# Substitutions in a nanobody against a Burkholderiaceae NIPSNAP domain-containing protein

The target, a NIPSNAP domain-containing protein from Burkholderiaceae: MIIELRTYKLKVGALEQYVRLYREHGYALQSRALGEPLGWYTVDGGILSTVISLWRYDSHEDRAQKRANLAANQDWQAYLREVSPLFEAMNNQFLVPIQLGAEART

The starting binder, a 116-residue nanobody: QLQLVESGGGLVQAGGSLRLSCTASGSYWEMGWFRQGPGKEREFVAYITAADGRTYYADSVKGRFTISRDNAKNTLYLQMNSLKSEDTAVYYCAAESLLTPGGNVWGKGTRVTVSS

Modelled complex:
Amino acid sequence: MIIELRTYKLKVGALEQYVRLYREHGYALQSRALGEPLGWYTVDGGILSTVISLWRYDSHEDRAQKRANLAANQDWQAYLREVSPLFEAMNNQFLVPIQLGAEART
Amino acid sequence: QLQLVESGGGLVQAGGSLRLSCTASGSYWEMGWFRQGPGKEREFVAYITAADGRTYYADSVKGRFTISRDNAKNTLYLQMNSLKSEDTAVYYCAAESLLTPGGNVWGKGTRVTVSS
């Protein structure tokens, strides 16, 4: 199991338009292909005009295959053409869970 | 515009080796290899992350294949050792921009045939 944290920096003034396009045209397509994200957030303080999403995959192989399948969807490609001008930058990080709950329960 | 050109495919005996190359034009990308065998869907082989250069492999090729990248030449490599008949496929170089997730660009492919 792997976790991917994705960070999108939007151009100044583009955040609300990005969120609307994602809600209306992107979320359902992406969730069907990748599974539901663990979470989606905007940054309320710090680096402005930024969204963060968290994704779970069974492996890097699972991630690569699911993302290639999503890329083959023409409605997804149409969505990307609308949102790609809004991005300034993005990065990702792969995370390993730290187990804390079982040790803290005693 | 990103373009990808693969080379290095050919006929090889089982147990043999080949090295595939993929030359890219343009920016830094998350890059990798996929393959499509006879009667099969295109499947993941290996990729290198853009940010930190870490490598990941399909279980079917782990320990036999090595992906690498030469940033000065904008070239991605796949060293394939201990080849099996199951590795017979068209091998495709793929690149994905982090700015346009799911916007993969594919090469035209290079054929690898592994004979017994």
């Amino acid at each position: 199991m792997i976790i991917e944290l994705r960070t999108y920096k939007l151009k100044v003034g583009a955040l609300e338009q990005y969120v609307r396009l994602y809600r209306e045209h992107g979320y359902a397509l992406q969730s069907r292909a990748l599974g539901e994200p663990l979470g989606w957030y905007t940054v309320d303080g710090g680096i402005l005009s930024t969204v963060i999403s968290l994704w779970r995959y069974d492996s890097h192989e699972d991630r690569a295959q699911k993302r290639a399948n999503l890329a083959a969807n023409q409605d997804w490609q149409a969505y990307l053409r609308e949102v790609s001008p809004l991005f300034e930058a993005m990065n990702n990080q792969f995370l390993v869970p730290i187990q804390l709950g079982a040790e803290a329960r005693t | 515009q990103l373009q990808l050109v693969e080379s290095g495919g050919g006929l090889v005996q089982a147990g043999g080796s080949l090295r595939l190359s993929c030359t890219a034009s343009g920016s830094y990308w998350e890059m990798g290899w996929f393959r499509q065998g006879p009667g099969k869907e295109r499947e993941f082989v290996a990729y290198i992350t853009a940010a930190d250069g870490r490598t990941y492999y399909a279980d079917s090729v782990k320990g036999r294949f090595t992906i690498s990248r030469d940033n000065a030449k904008n070239t991605l490599y796949l060293q394939m050792n201990s080849l099996k008949s199951e590795d017979t496929a068209v091998y495709y170089c793929a690149a994905e921009s982090l700015l346009t997730p799911g916007g993969n660009v594919w090469g035209k492919g290079t054929r690898v045939t592994v004979s017994s």

None of these binders was made or tested, so every structure and binding effect is a prediction. Residues are numbered sequentially along each chain, without an antibody numbering scheme.

The site combined helix and sheet. Binder Phe34, Phe44, Tyr47 and Tyr56 lay against the target's helical stretch from His60 to Ala71, while binder Glu30 and Glu96 formed salt bridges with target Arg63 and Arg67, respectively. Binder Thr49, Leu98 and Pro101 covered the target's strand residues Tyr8, Met90 and Phe94.

Each variant was built on and compared with the working design, meaning the best so far. Substituted residues always belong to the binder.

## Tyr47 to Phe, Ala51 to Ile, Leu99 to Phe, Gly102 to Arg

Tyr47 hydrogen-bonded to target His60 and Arg63, Ala51 had no stable contact, and Leu99 and Gly102 only grazed the target. With these substitutions, the binder's predicted hold loosened. Phe47 stayed against target His60 but lacked the hydroxyl for hydrogen bonding, and the other new residues made only glancing contacts. Arg102 may also have been poorly suited to an arginine-rich site.

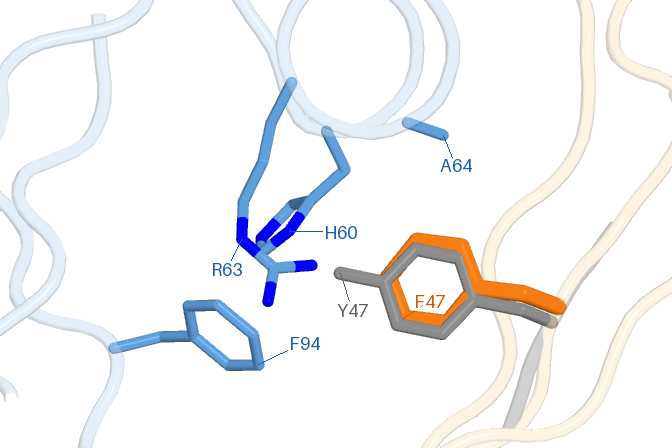
Tyr47 to Phe, with the old side chain gray, the new one orange, and target His60, Arg63, Ala64 and Phe94 blue. Dashes in these pictures mark polar contacts in a single prediction; the text counts only contacts that most of the models share.

## Ala51 to Ser, Tyr56 to Leu

Ala51 had no regular partner, whereas Tyr56 rested on target His60. Under these substitutions, computed affinity moved sharply downward. The variant could not be placed reliably on the target. Losing the aromatic ring seemed the likelier cause, since only that substitution altered an existing contact.

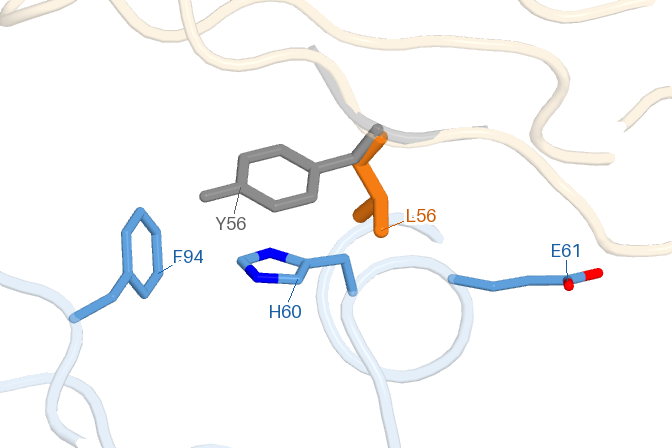
Tyr56 to Leu, overlaid on the earlier design's pose, with target His60, Glu61 and Phe94.

## Tyr56 to Thr, Leu98 to Trp, Gly102 to Tyr, Gly103 to Gln

Tyr56 met target His60, Leu98 met target Met90, and both glycines brushed target Leu80. Once these substitutions were made, the modelled interaction was undermined. Tyr102 reached target Arg6, Tyr8, Arg67 and Trp76, Gln103 met target Leu80, and Thr56 stayed on target His60. However, Trp98 hardly touched the target, and binder Phe34, Arg42 and Tyr47 lost helix contacts, which may have outweighed the gains.

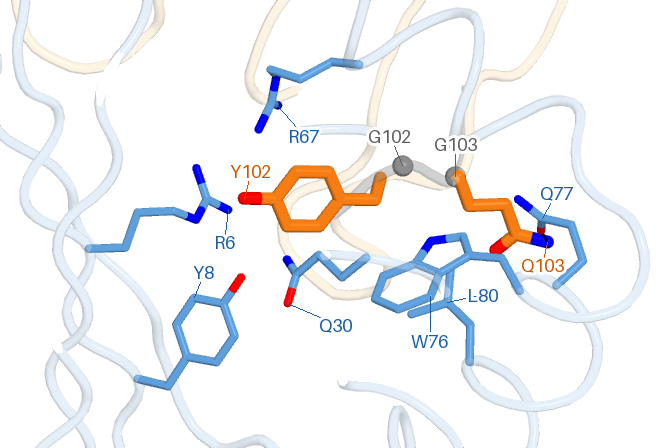
Gly102 to Tyr and Gly103 to Gln, with target Arg6, Tyr8, Arg67, Trp76 and Leu80.

## Thr49 to Pro, Asn104 to Leu

Thr49 lay against target Phe94, and Asn104 against target Ala71. When these substitutions went ahead, the working design was outperformed in predicted binding, and both were carried forward. Pro49 kept its predecessor's contact, while Leu104 spanned target Ala68 and Ala71, whose methyl groups plausibly suited leucine better than a polar amide. Binder Trp29 also gained a hydrogen bond to target Asn92, and binder Ala51 settled onto the strands. Either substitution could have driven the gain.

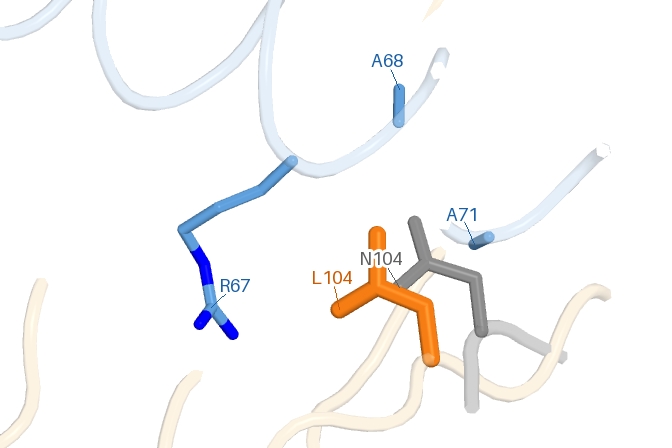
Asn104 to Leu, with target Arg67, Ala68 and Ala71.

## Glu96 to Met, Gly103 to Leu

Glu96 now formed salt bridges with target Arg6 and Arg67, while Gly103 skimmed target Leu80. This variant was predicted to bind less strongly than the working design. Met96 only brushed target Arg67, and Leu103 made little contact. Removing a negative charge between arginines was the probable cost, although it was not examined alone.

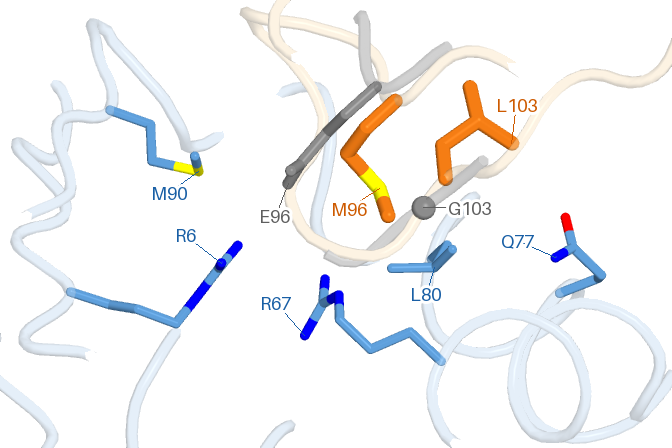
Glu96 to Met and Gly103 to Leu, with target Arg6, Arg67, Gln77 and Leu80.

## Glu30 to Gly, Tyr47 to Pro

Glu30 paired with target Arg63, and Tyr47 hydrogen-bonded to target His60 and Arg63. With these substitutions, the modelled hold loosened greatly. No dependable bound arrangement emerged. Neither new side chain could supply those bonds, and proline, which lacks a backbone amide hydrogen, may also have disturbed the nanobody's framework.

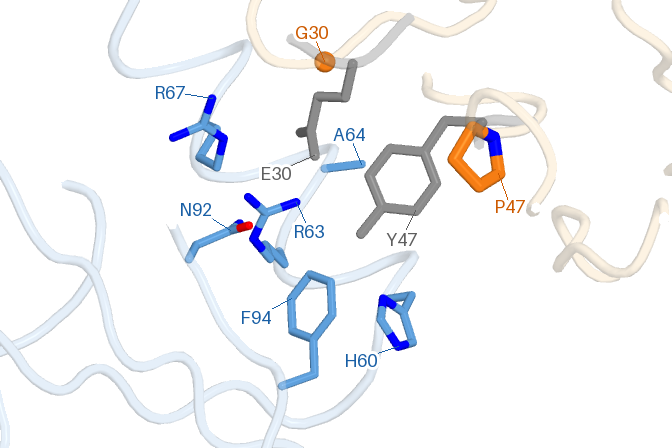
Tyr47 to Pro and Glu30 to Gly, overlaid on the earlier design's pose, with target His60, Arg63 and Ala64.

## Trp29 to Thr, Gly102 to Tyr

Trp29 covered target Met90, Asn91 and Asn92, and Gly102 had a backbone hydrogen bond to target Trp76. Under this pair, predicted affinity moved downward. Tyr102 kept that bond, added another to target Ser53 and pressed against target Arg6, Tyr8 and Trp76. Thr29 scarcely reached target Met90, however, and binder Ala51 lost its packing, so weaker coverage of the strands may have contributed.

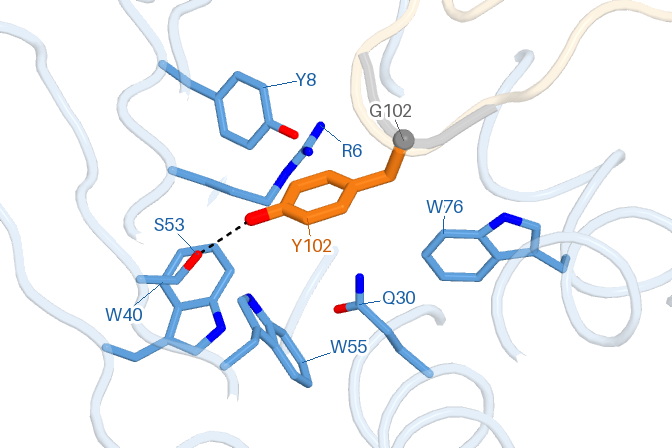
Gly102 to Tyr, with target Arg6, Tyr8, Ser53 and Trp76.

## Tyr56 to Leu

Tyr56 both packed against and hydrogen-bonded to target His60. Once this substitution was made alone, the computed interaction was severely undermined. Leu56 still touched the histidine but could not hydrogen-bond to it, and binder Tyr47 lost its bond to target Arg63. Nonpolar bulk was apparently no replacement for tyrosine's flat ring and hydroxyl.

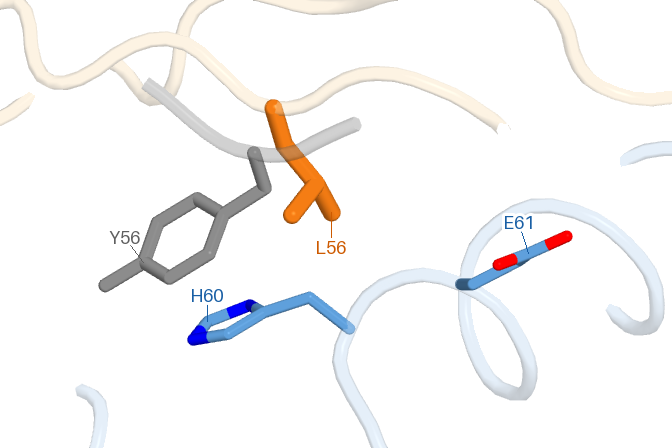
Tyr56 to Leu, with target His60 and Glu61.

## Thr100 to Ile, Gly102 to Tyr

Thr100 sat against target Leu80 and Ser84, and the Gly102 backbone bonded to target Trp76. When this pair went ahead, the working design remained the better predicted binder. Ile100 found no lasting contact, while Tyr102 met target Tyr8 and Trp76 without the backbone bond. Binder Trp29 and Ala51 also lost strand contacts, suggesting that the bulkier loop shifted the fit.

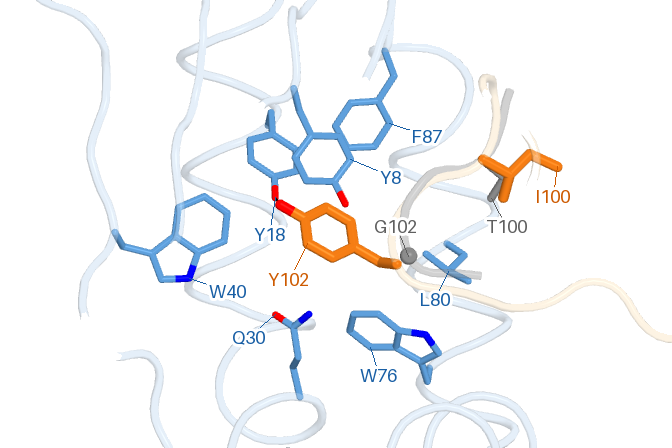
Gly102 to Tyr and Thr100 to Ile, with target Tyr8, Trp76, Leu80 and Phe87.

## Gly103 to Phe

Gly103 made only slight contact with target Leu80. The variant was predicted to bind more strongly than the working design, and it took that role. Phe103 packed against the leucine, and binder Thr100 gained a hydrogen bond to target Ser84. Covering a nonpolar helix residue with a ring probably helped offset the loss of binder Gly102's backbone bond and of binder Glu96's packing against target Met90.

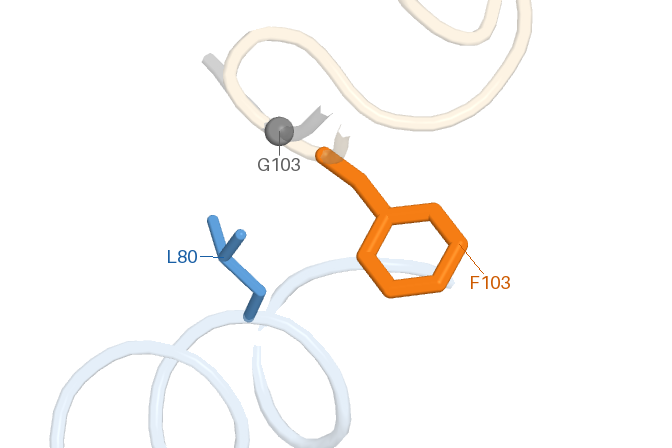
Gly103 to Phe, with target Leu80.

## Trp29 to Leu, Glu30 to Gln, Tyr56 to His, Gly102 to Phe

Trp29 lay across target Met90 through Asn92, Glu30 paired with target Arg63, Tyr56 bonded to target His60, and Gly102 touched the target only lightly. With these substitutions, the expected hold became far looser. The modelled complex was too uncertain to give contacts. Neutralizing Glu30 and replacing Tyr56 were both plausible causes.

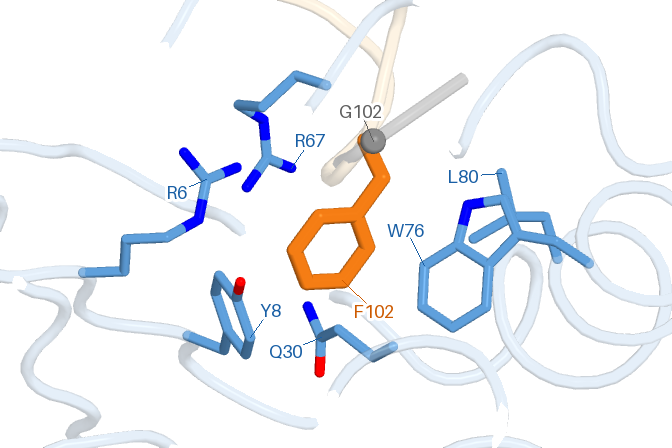
Gly102 to Phe, with target Arg6, Tyr8, Arg67, Trp76 and Leu80.

## Trp29 to Val, Pro49 to Gln, Arg54 to Ser, Ser97 to Pro

Trp29 covered the strand at target Asn92 and hydrogen-bonded to it, and Pro49 rested on target Phe94. Arg54 had no stable partner, and Ser97 grazed target Met90. Under these substitutions, computed affinity moved upward, and all four entered the working design.

Val29 kept contact with target Met90, while Gln49 lay against target Phe94 and supplied its own hydrogen bond to target Asn92. Binder Phe44, Tyr56 and Phe103 gained packing against target Gln65, Phe94 and Arg81, respectively, although binder Ala51 and Thr100 lost some. Pro97 may have stiffened its loop, and Ser54 may have eased charge repulsion, but no single substitution could be credited.

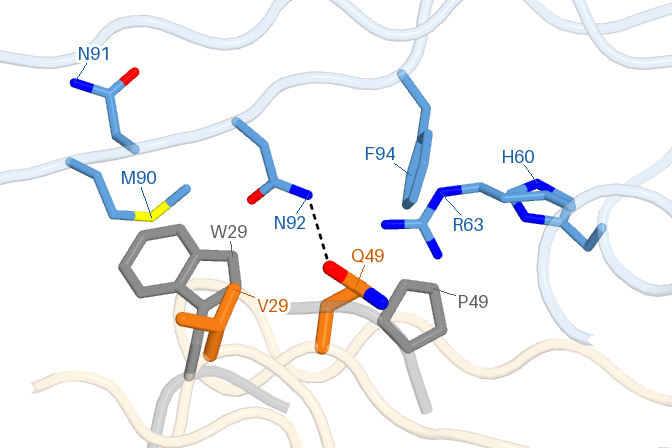
Trp29 to Val and Pro49 to Gln, with target Met90, Asn91, Asn92 and Phe94.

## Gly102 to Val

Gly102 lightly touched target Arg6, Ala71, Trp76 and Leu80. Once valine was introduced, the predicted interaction was weakened. Val102 packed against target Leu80, but binder Gln49 lost its bond to target Asn92, and binder Phe44 its packing against target Gln65. Glycine's small size or backbone freedom may have let the rest of the interface seat properly.

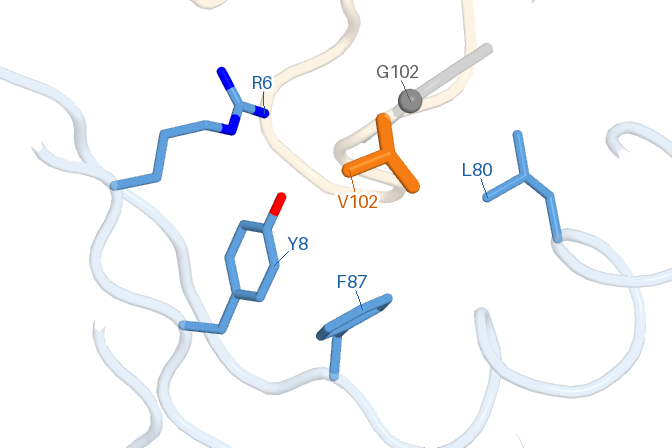
Gly102 to Val, with target Arg6, Tyr8, Leu80 and Phe87.

## Val29 to Arg

Val29 rested on target Met90. When this substitution went ahead, the working design was roughly matched in predicted binding and was retained. Arg29 kept the contact and hydrogen-bonded to target Asn92, but brought positive charge near target Arg6, Arg63 and Arg67. Bonding and repulsion may have cancelled.

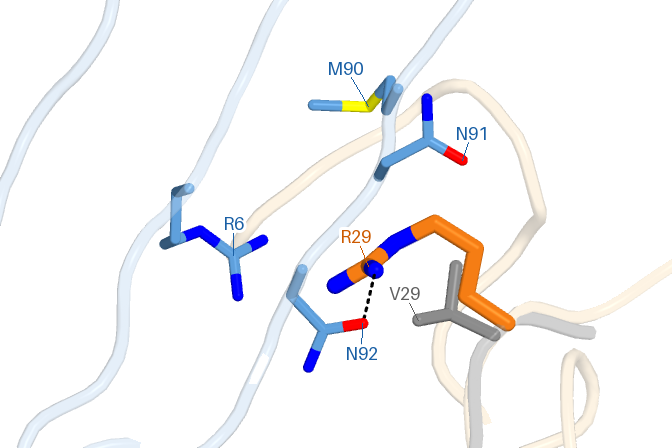
Val29 to Arg, with target Arg6, Met90, Asn91 and Asn92.

## Gln49 to Ser, Thr100 to Val, Gly102 to Asn, Phe103 to Val

Gln49 engaged target Asn92 and Phe94, Phe103 covered target Gln77, Leu80 and Arg81, and Thr100 and Gly102 made faint contacts. This variant was expected to bind less strongly than the working design. Asn102 hydrogen-bonded to target Arg6, Tyr8 and Arg67, but Ser49 had no lasting contact, and both valines merely brushed the target. The new bonds apparently did not repay the lost contacts, perhaps because polar groups must shed water to form them.

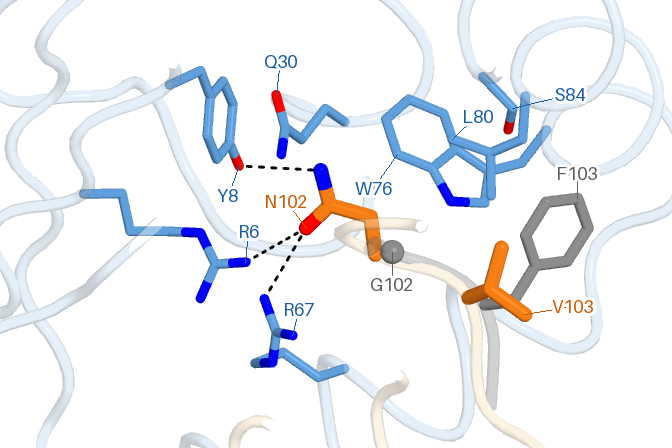
Gly102 to Asn and Phe103 to Val, with target Arg6, Tyr8, Arg67, Trp76 and Leu80.

## Ala51 to Gly

Ala51 had no persistent target contact in the working design. With glycine there, the modelled hold was essentially unchanged, and alanine was kept. Gly51 found no partner either, so the methyl group probably contributed little.

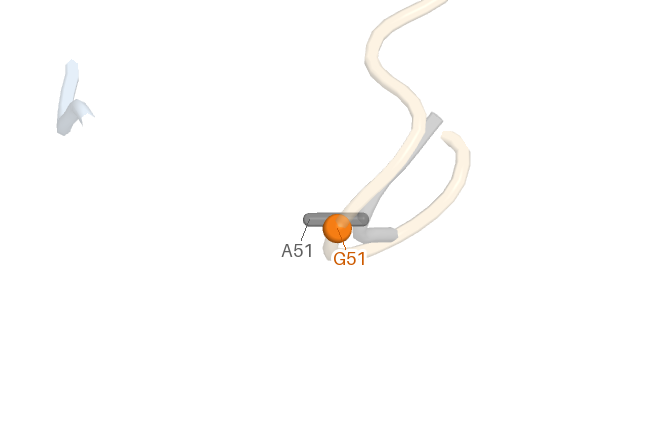
Ala51 to Gly, with no target residue near enough to be drawn.

## Tyr47 to Leu

Tyr47 hydrogen-bonded to target His60 and Arg63 and lay against target Ala64. Under this substitution, predicted affinity hardly moved, and tyrosine stayed. Leu47 only skimmed target Arg63, and binder Asp59 lost its backbone bond to target Glu61. The contacts did not explain this tolerance, which cautioned against blaming earlier losses on the Tyr47 hydroxyl.

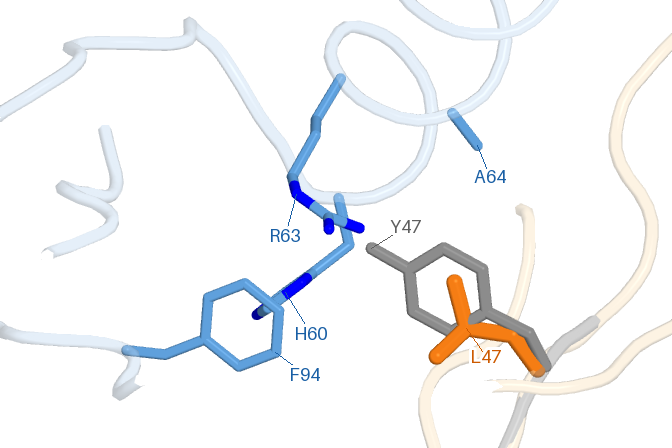
Tyr47 to Leu, with target His60, Arg63, Ala64 and Phe94.

## Met31 to Ala, Thr100 to Val, Phe103 to Ala, Leu104 to Ile

Met31 had no regular partner, and Thr100 grazed target Ser84. Phe103 covered target Gln77, Leu80 and Arg81, and Leu104 covered target Ala68 and Ala71. The variant was predicted to bind about as strongly as the working design and was not carried forward. Ala31 remained out of contact, Ile104 kept leucine's partners, and Ala103 made only light contact. Val100 packed against target Leu80 and Ser84 and binder Gly102 regained its backbone bond, possibly compensating for the missing ring.

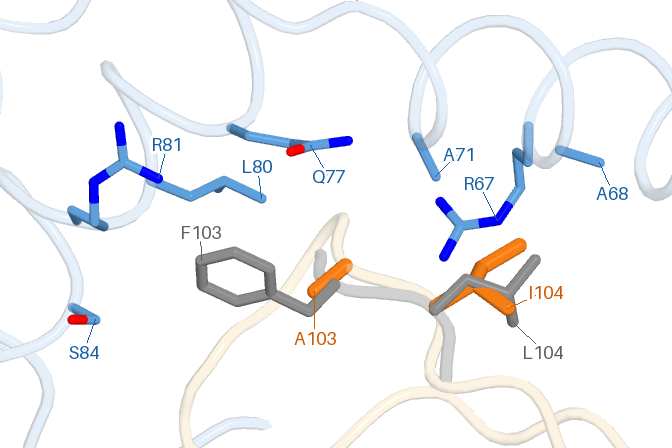
Leu104 to Ile and Phe103 to Ala, with target Ala68, Ala71, Gln77, Leu80 and Arg81.

## The final design and what the target wants

The best design overall: QLQLVESGGGLVQAGGSLRLSCTASGSYVEMGWFRQGPGKEREFVAYIQAADGSTYYADSVKGRFTISRDNAKNTLYLQMNSLKSEDTAVYYCAAEPLLTPGFLVWGKGTRVTVSS

It differed from the start by Trp29 to Val, Thr49 to Gln, Arg54 to Ser, Ser97 to Pro, Gly103 to Phe and Asn104 to Leu. It was predicted to bind far better than the start, with a confidently modelled interface.

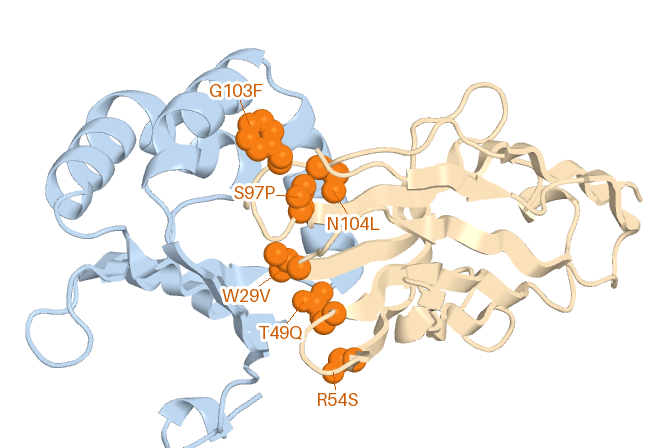
The whole final complex, with the target pale blue, the binder pale orange and side chains that differ from the start as orange spheres.

The predictions favored acidic side chains at binder positions 30 and 96, facing target Arg63, Arg6 and Arg67, although neither was changed alone. Single substitutions gave firmer support to binder Tyr56 against target His60 and binder Phe103 over target Leu80, though the latter was dispensable in a variant where binder Val100 covered that leucine. Grouped substitutions pointed to a branched nonpolar residue at binder position 104 for target Ala68 and Ala71, and to glutamine at position 49 for target Asn92 and Phe94. Binder Phe34, Phe44 and Pro101 supplied further packing but were never varied, while positions 29, 47 and 51 each tolerated a replacement.

The predictions argued against removing the binder's salt-bridging acids, replacing Tyr56 or enlarging Gly102. Every variant with a side chain at position 102 had weaker predicted binding, even when it gained local contacts, so the favored designs kept glycine there and placed nonpolar bulk just beside it.